Interviewer: The target is the Tox-URI2 domain-containing protein from Saprospirales.
Target sequence: MKDHGNSNRNKKPHHLYEIRDSLDDDVFKYGISHGPVDKDGYSNRMRIQVDFLNLGVKWLRFFGRIILFDIPGRKEAKRIEREHIRKHREAHGHNPRGNIKD
Starting nanobody sequence: EVQLQASGGGLVQAGGSLRLSCAASGRTDSILIDAWFRQAPGKEREFVTAISKFDGRTSYTDSVKGRFTISRDNAKNTVYLEMNSLKPEDTAVYYCATLVLDEDDDGDGYDPVVYWGQGTQVTVSS

The predicted pose of the binder on its target:
Amino acid sequence: MKDHGNSNRNKKPHHLYEIRDSLDDDVFKYGISHGPVDKDGYSNRMRIQVDFLNLGVKWLRFFGRIILFDIPGRKEAKRIEREHIRKHREAHGHNPRGNIKD
Amino acid sequence: EVQLQASGGGLVQAGGSLRLSCAASGRTDSILIDAWFRQAPGKEREFVTAISKFDGRTSYTDSVKGRFTISRDNAKNTVYLEMNSLKPEDTAVYYCATLVLDEDDDGDGYDPVVYWGQGTQVTVSS
């Protein structure tokens, strides 16, 4: 069974994004992706999550924003993502509600 | 990953009621949102209702408000859809879906963030 053995060998440029919750004007989650970014500033992974978070909501409660582009490879992207999560935890006393516990 | 099993569909007369269930297994602690969608023959799948595990909020498409109620039993990791005052236009295959925490991103970033159950048929006769 192959688990995640070659994930850190992904050399495609990555981007770091945030999803924000407009109700509390705060970051809901950080994430990374390496897929193309559409003209509206969303990659597919961002869009799927934001669309699902906004199911049945008649206003833009959750929205995404790319914070960093062209990060070389997944390993570096994950390092930067974890740093953002850590900074958020230090500032707020908890991880973003949509991020995995360290 | 999360596995979802929807059940409870059937044939019911207009004005009747059904309760659908969606039992989750696997990494159920990673679930953020549970949702129901439906798809009538020849139509695109459409949103019906959702419940957020992280803040308890619910939402409904306009055509089902006041008739359908979503709820969650955390002990059983099961989401319910109570459907009352059913109409023939509610006839569809109903699917449950979840948005999950992106907690394990060790793959190429391709692990799904949304998981789907198999559908359960609801048929409302006039």
Structures and binding outcomes alike are computed here: the outcomes are predicted from modelled complexes of target and binder, and nothing is measured.

Interviewer: Counting straight along the nanobody chain shown, the first trial is Ile33→Met, in the first CDR loop. The isoleucine packs against the target's Phe52 and Leu53. Does the replacement compromise predicted binding relative to the starting design?

Designer: Yes, it compromises it, and by a large margin in the prediction. The model no longer settles on a trustworthy placement, so there are no new contacts to read. Methionine is also greasy, so the chemistry alone doesn't explain the drop. The starting design remains the current lead.

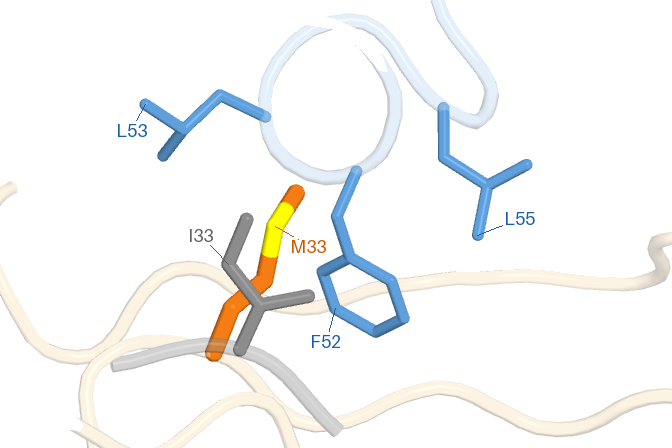
Ile33→Met beside the target's Phe52, Leu53 and Leu55, with the old side chain in gray, the new one in orange and the target's residues in blue. Each close-up shows one of several predicted models, with close polar atoms joined by dashes; the text goes by what most predictions agree on, which may be fewer bonds.

Interviewer: Next is Tyr110→Asn, in the third CDR loop, where the tyrosine lies against the target's His34. Does the variant gain or lose predicted affinity for the target?

Designer: It gains affinity in the prediction, plainly so. Asn110 hydrogen-bonds to His34, and the binder's Glu103 now packs against the target's Asn99. A likely reason is that a small polar side chain suits histidine better here than a ring resting on it. The replacement is kept, and this variant becomes the current lead.

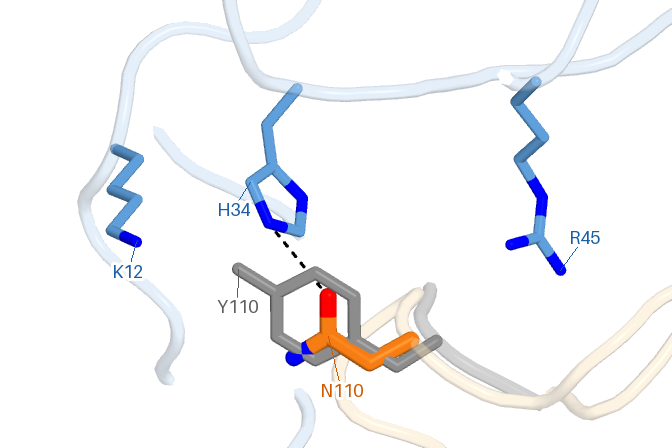
Tyr110→Asn with the target's Lys12, His34 and Arg45.

Interviewer: Val113→Glu comes late in the same loop. The valine packs on the target's Arg45, Ile48 and Gln49. Does this replacement tend to improve or spoil predicted binding?

Designer: It tends to spoil it, with a large predicted loss. Glu113 does form a salt bridge with Arg45, but it gives up Ile48 and the whole pose shifts. Glu103 loses its contacts with Asn99 and Ile100, and Asp111 its backbone hydrogen bond to Arg45. Probably a charge is a poor trade for a greasy side chain beside Ile48. The current lead stands.

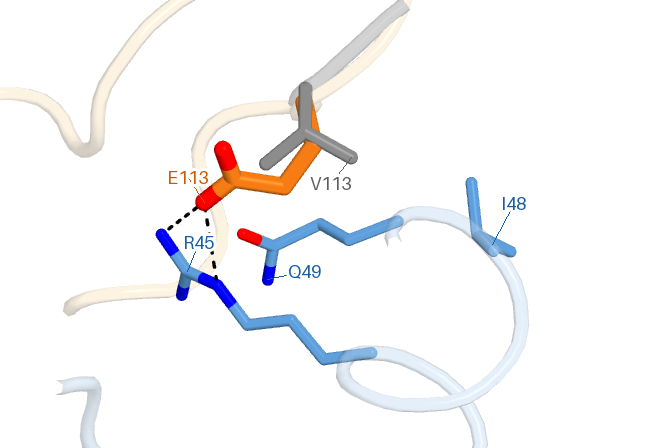
Val113→Glu with the target's Arg45, Ile48 and Gln49.

Interviewer: Now Asp105→Ala, also in the third loop. In the current lead this aspartate makes salt bridges with the target's Lys78 and Arg82. Does the replacement improve predicted binding?

Designer: No, it makes binding far worse in the prediction. Ala105 does little more than graze Arg74. Alanine carries no charge, so losing the attraction to those basic residues is the likely cause. The aspartate stays.

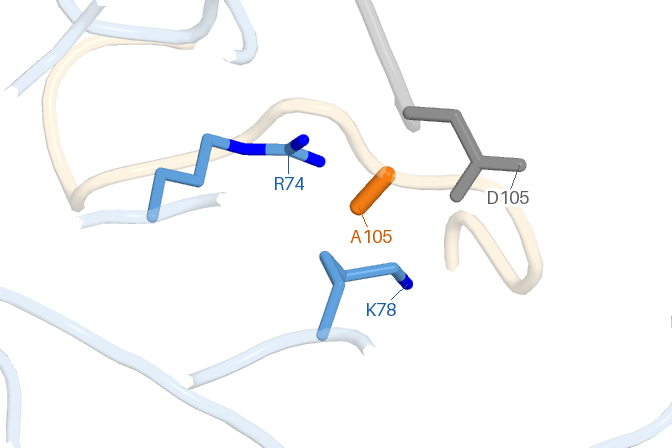
Asp105→Ala with the target's Arg74 and Lys78, the old binder laid onto the new pose.

Interviewer: Its neighbour is next: Asp106→Ile. The aspartate's backbone hydrogen-bonds to the target's Ser7. Could the replacement weaken the predicted interaction?

Designer: Unlikely; it is expected to stay about the same. The backbone bond disappears and Ile106 has only a slight touch on Ser7. That suggests the bond contributes little to the prediction. With no gain, the aspartate remains in the current lead.

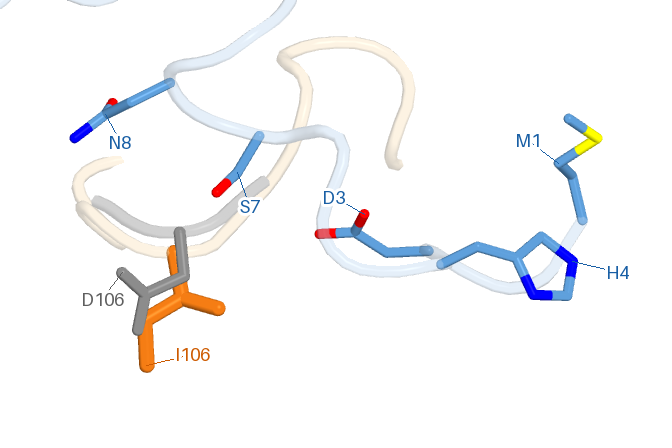
Asp106→Ile with nearby target residues Met1, Asp3, His4, Ser7 and Asn8.

Interviewer: In Glu103→Asp, again in the third loop, the glutamate packs on the target's Asn99, and its side chain hydrogen-bonds to the backbone of Ile100 and Lys101. Is predicted binding tightened or loosened?

Designer: Seemingly neither; the prediction is roughly level. Asp103 loses all those contacts and only brushes Arg74 and Lys78. The charge is unchanged but the side chain is shorter, which may be why it no longer reaches. The glutamate is retained.

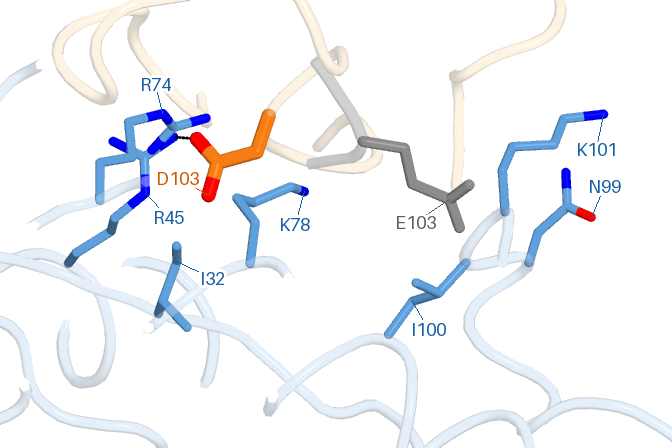
Glu103→Asp with surrounding target residues, among them Arg74, Lys78, Asn99, Ile100 and Lys101.

Interviewer: Val114→Leu sits at the end of the third loop, where the valine packs on the target's Phe52. Does adding this bulk compromise binding relative to the current lead?

Designer: Yes, the prediction has it compromised badly. Leu114 still packs on Phe52, but the pose shifts: Ala35 and Ala97 lose their contact with Phe52, and Leu99 loses Gln49. The larger side chain probably crowds its neighbours. Valine stays.

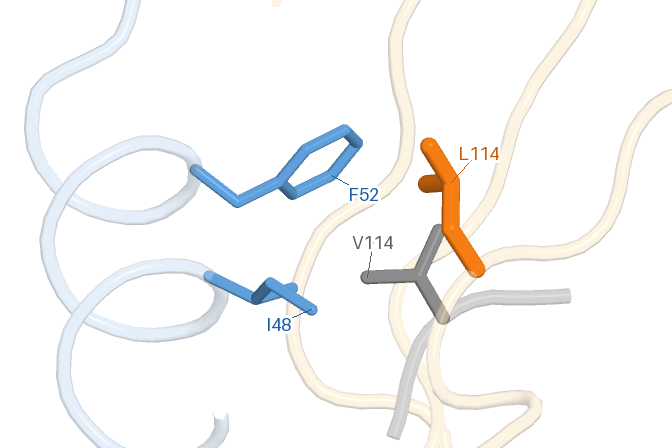
Val114→Leu with the target's Ile48 and Phe52.

Interviewer: Arg57→Leu is in the second CDR loop. The arginine sits near the target's Arg61, like charge facing like. Does the variant gain or lose predicted affinity?

Designer: It loses affinity, and the predicted loss is large. Leu57 hardly meets Arg61, and Glu103, over in the third loop, drops its contacts with Asn99 and Ile100. Removing a like charge might have been expected to help, so the contacts don't really explain this result. The arginine remains.

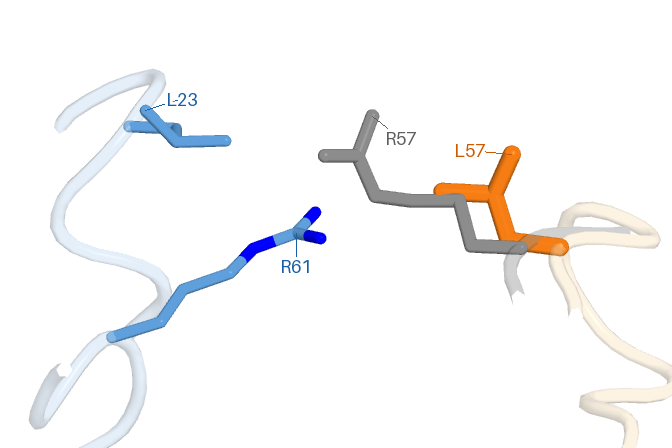
Arg57→Leu with the target's Leu23 and Arg61.

Interviewer: Back in the third loop, the trial is Asp108→Gln. The aspartate packs on the target's Ser7, and its backbone hydrogen-bonds to Asn10. I'd like to know whether the replacement tends to improve or spoil predicted binding.

Designer: It tends to spoil it, severely by the prediction. The model finds no dependable placement for the variant, so no new contacts can be described and the cause stays open. The current lead keeps its aspartate.

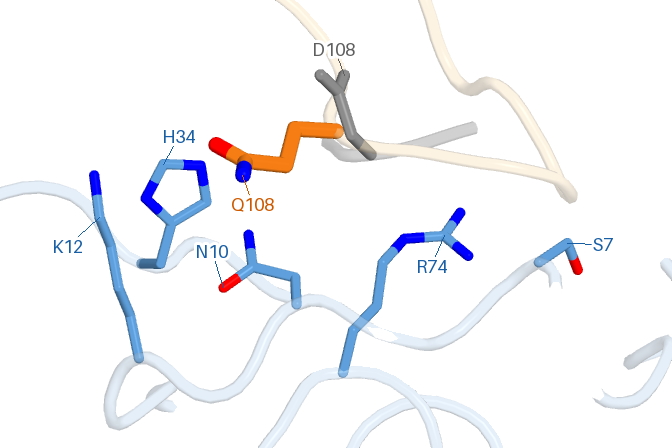
Asp108→Gln with the target's Ser7, Asn10, Lys12, His34 and Arg74.

Interviewer: Ile33→Met returns, this time on the lead that carries Asn110. The isoleucine again packs on the target's Phe52 and Leu53. Does it improve predicted binding now?

Designer: Yes, plainly, in the prediction. Met33 holds both Phe52 and Leu53, although Phe37 loses Phe52 and Glu103 loses its bond to the backbone of Ile100. Methionine evidently can fill this greasy spot, but the contacts don't show why the same swap fails on the starting design. It joins Asn110 in the new current lead.

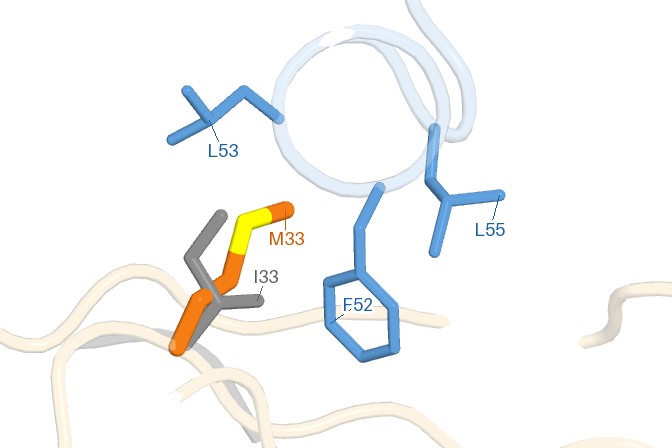
Ile33→Met in the Asn110 background, with the target's Phe52, Leu53 and Leu55.

Interviewer: Asp55→His is in the second loop, where the aspartate forms a salt bridge with the target's Arg61. Could the replacement weaken the interaction?

Designer: Yes, it likely weakens it a great deal, according to the prediction. No reliable pose emerges. Histidine cannot supply the aspartate's negative charge, so the lost pairing with Arg61 is a reasonable suspect. The aspartate stays.

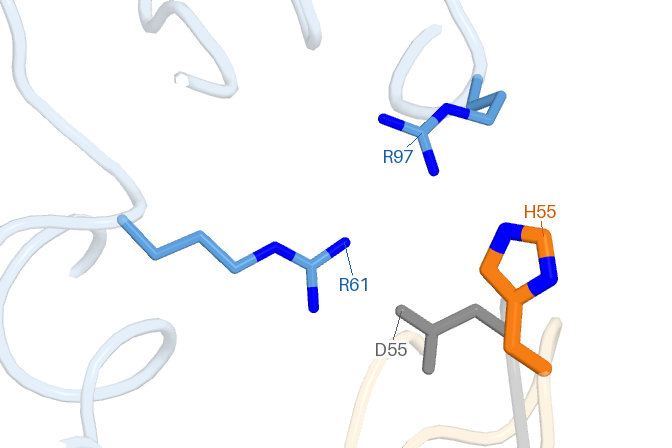
Asp55→His with the target's Arg61 and Arg97, the variant laid onto the earlier design's pose.

Interviewer: For Asp111→Asn, in the third loop, the old residue's contact is a backbone hydrogen bond to the target's Arg45. Is predicted binding tightened or loosened?

Designer: Loosened, by the look of the prediction, though less drastically than with Asp55→His. Asn111 keeps the same backbone bond. What goes is elsewhere: Asp105's salt bridge with Lys78 and Asn110's hydrogen bond to His34. Those losses may account for the drop, but the swap itself shows no direct cause. Asp111 is kept.

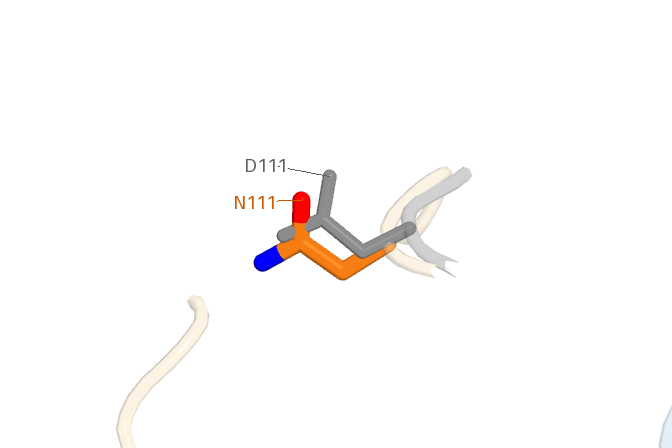
Asp111→Asn, where no target residue is close enough to be drawn.

Interviewer: Ala97→Leu is at the start of the third loop, where the alanine packs on the target's Phe52. Does the replacement compromise binding relative to the current lead?

Designer: Yes, the predicted harm is large. Leu97 still meets Phe52, but the pose moves, costing Asp105 its salt bridge with Lys78 and Gly107 and Gly109 their backbone bonds to Arg74 and Arg45. There is probably too little room for the extra bulk. Alanine remains.

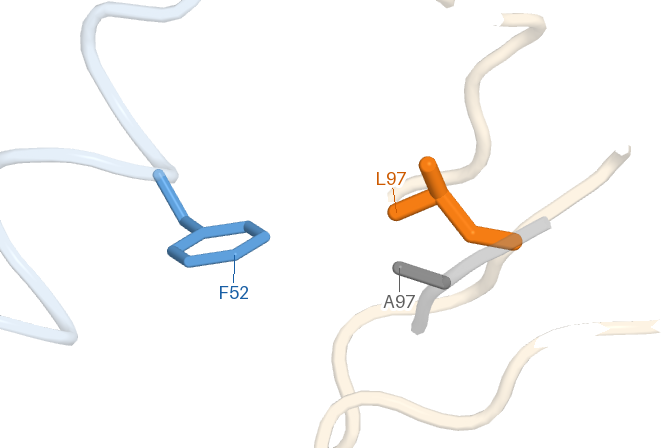
Ala97→Leu with the target's Phe52.

Interviewer: Gly109→Leu is further along that loop. The glycine's backbone hydrogen-bonds to the target's Arg45. Does the variant gain or lose predicted affinity?

Designer: Neither; predicted affinity is about unchanged. Leu109 packs on Ile100 in a shifted pose. Asp104 gains a salt bridge with Arg74, while Asp102 loses Arg45 and Asp105 loses Lys78. Gains and losses may simply offset each other. The glycine stays in the current lead.

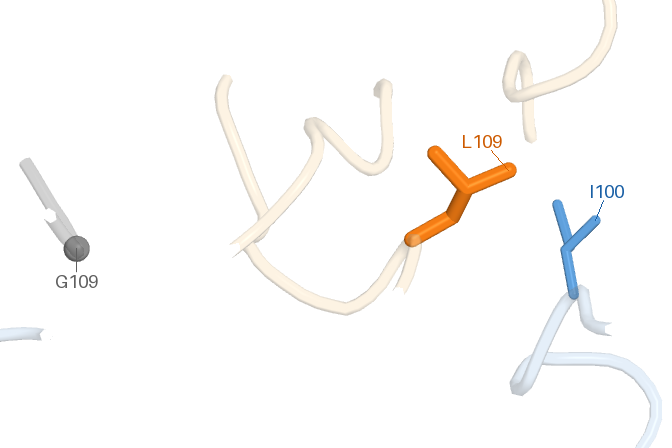
Gly109→Leu with the target's Ile100, the old binder laid onto the new pose.

Interviewer: Leu101→Thr is in the third loop too. The leucine packs on the target's Gly98. Does the replacement tend to improve or spoil predicted binding?

Designer: It tends to improve it, plainly so in the prediction. Thr101's side chain hydrogen-bonds to the backbone of Gly98, and it also packs on Ile100. Leu32 now reaches Gly98 as well. A small side chain with a hydroxyl probably suits this exposed backbone better than a purely greasy one. Thr101 is carried forward in the new current lead.

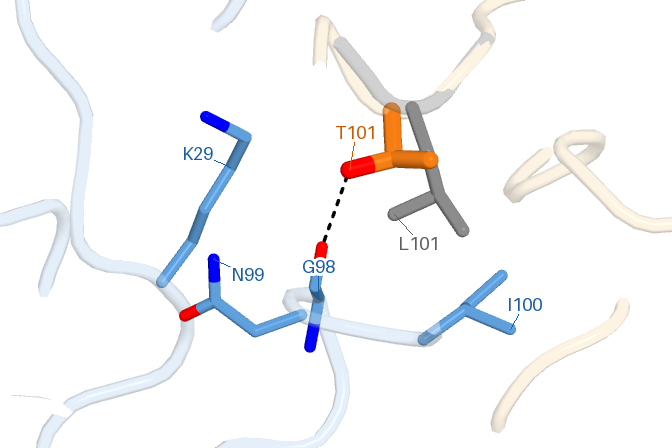
Leu101→Thr with the target's Lys29, Gly98, Asn99 and Ile100.

Interviewer: Position 109 comes up again, as Gly109→Gln, with the glycine's backbone still bonded to the target's Arg45. Does it improve predicted binding?

Designer: No, it's predicted to be roughly neutral. Gln109 finds no lasting partner on the target. Asp108 gains a salt bridge with Arg9, but Asn110 gives up its hydrogen bond to His34. As with leucine here, the changes may cancel out. Glycine is retained.

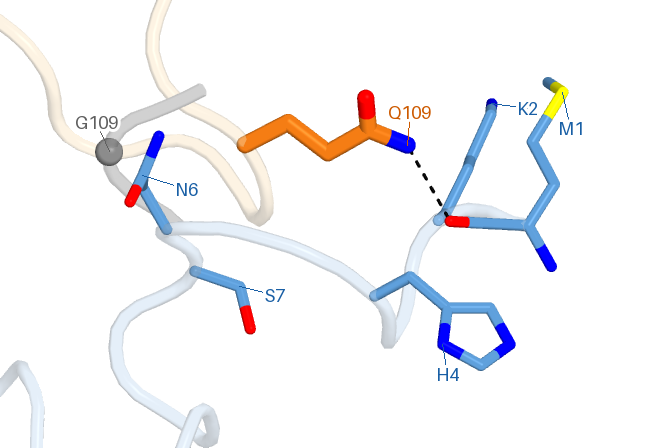
Gly109→Gln near the target's Met1, Lys2, His4, Asn6 and Ser7, the old binder laid onto the new pose.

Interviewer: Gly107→Leu replaces another third-loop glycine, whose backbone hydrogen-bonds to the target's Arg74. Could it weaken the interaction?

Designer: Unlikely; the prediction stays similar. Leu107 only skims Ser7, Arg9 and Arg74, and the backbone bond is gone. That bond seems to matter little to the prediction. The current lead is unchanged.

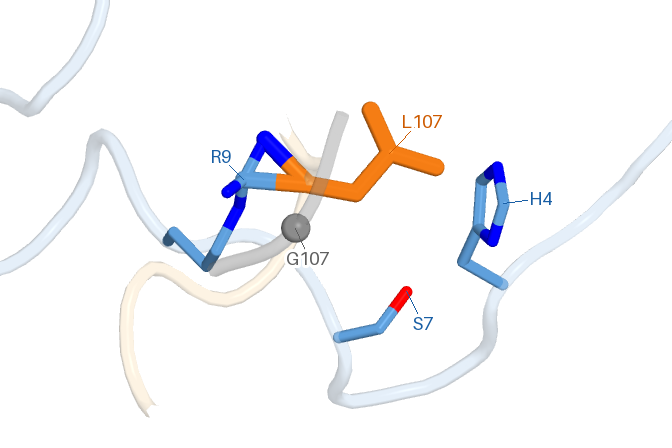
Gly107→Leu with the target's His4, Ser7 and Arg9.

Interviewer: And Asp108→Ser, at a third-loop position already tried with glutamine? The aspartate's backbone now hydrogen-bonds to the target's Asn10 and His34. Is predicted binding tightened or loosened?

Designer: Seemingly neither. Ser108 merely touches Arg74 and both backbone bonds vanish, but Asp102 packs on Arg45 and Asp104 gains a salt bridge with Lys101. Those gains may compensate. The aspartate stays.

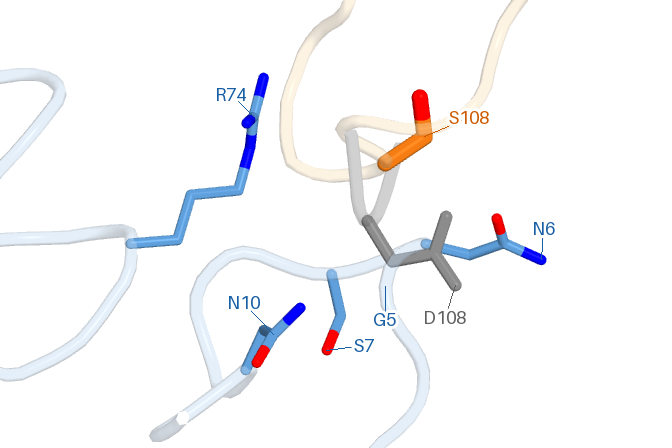
Asp108→Ser with the target's Gly5, Asn6, Ser7, Asn10 and Arg74.

Interviewer: Which design leads at the close?

Designer: The one combining Ile33→Met, Leu101→Thr and Tyr110→Asn, predicted to bind far better than the start.
Final nanobody sequence: EVQLQASGGGLVQAGGSLRLSCAASGRTDSILMDAWFRQAPGKEREFVTAISKFDGRTSYTDSVKGRFTISRDNAKNTVYLEMNSLKPEDTAVYYCATLVTDEDDDGDGNDPVVYWGQGTQVTVSS

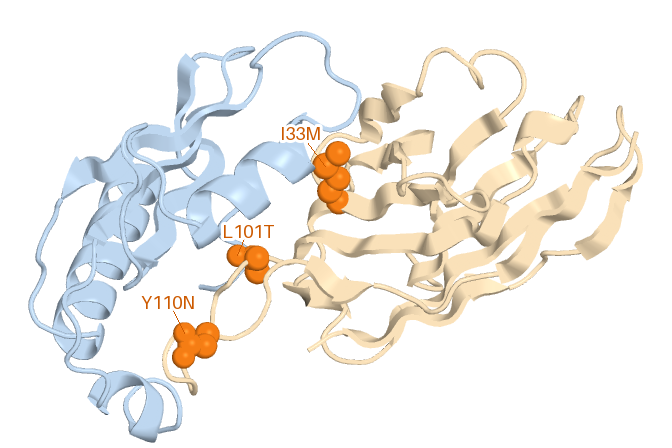
The whole final complex, target in pale blue and binder in pale orange, with the side chains that differ from the start as orange spheres.

Interviewer: So what does this target want from a binder?

Designer: The predictions favor a greasy core framed by acidic and small polar groups. Binder residues Met33, Ala35, Phe54, Ala97, Leu99 and Val114 gather around the target's Phe52, most of them on Phe52 itself. Positions 97 and 114 call for small greasy side chains, since leucine fails at both. Position 113 wants an uncharged greasy one. Methionine at 33 is favored only alongside Asn110; on the starting design it fails.

Around that core the target is strongly basic. Asp55 facing Arg61 looks worth keeping, as does Asp105 near Lys78, though Asp105's salt bridge also disappears in the neutral Gly109→Leu variant. Asparagine at 110 suits His34, and threonine at 101 suits the backbone of Gly98.

Positions 103, 106, 107 and 109 tolerate the replacements tried, without gain. Position 108 accepts serine but not glutamine, and since those were tried on different leads, the comparison is loose. The predictions advise against extra bulk near Phe52, a charge at 113, or losing the acids at 55 and 105. They also favor leaving Arg57 and Asp111 alone, even though the contacts give no clear reason why.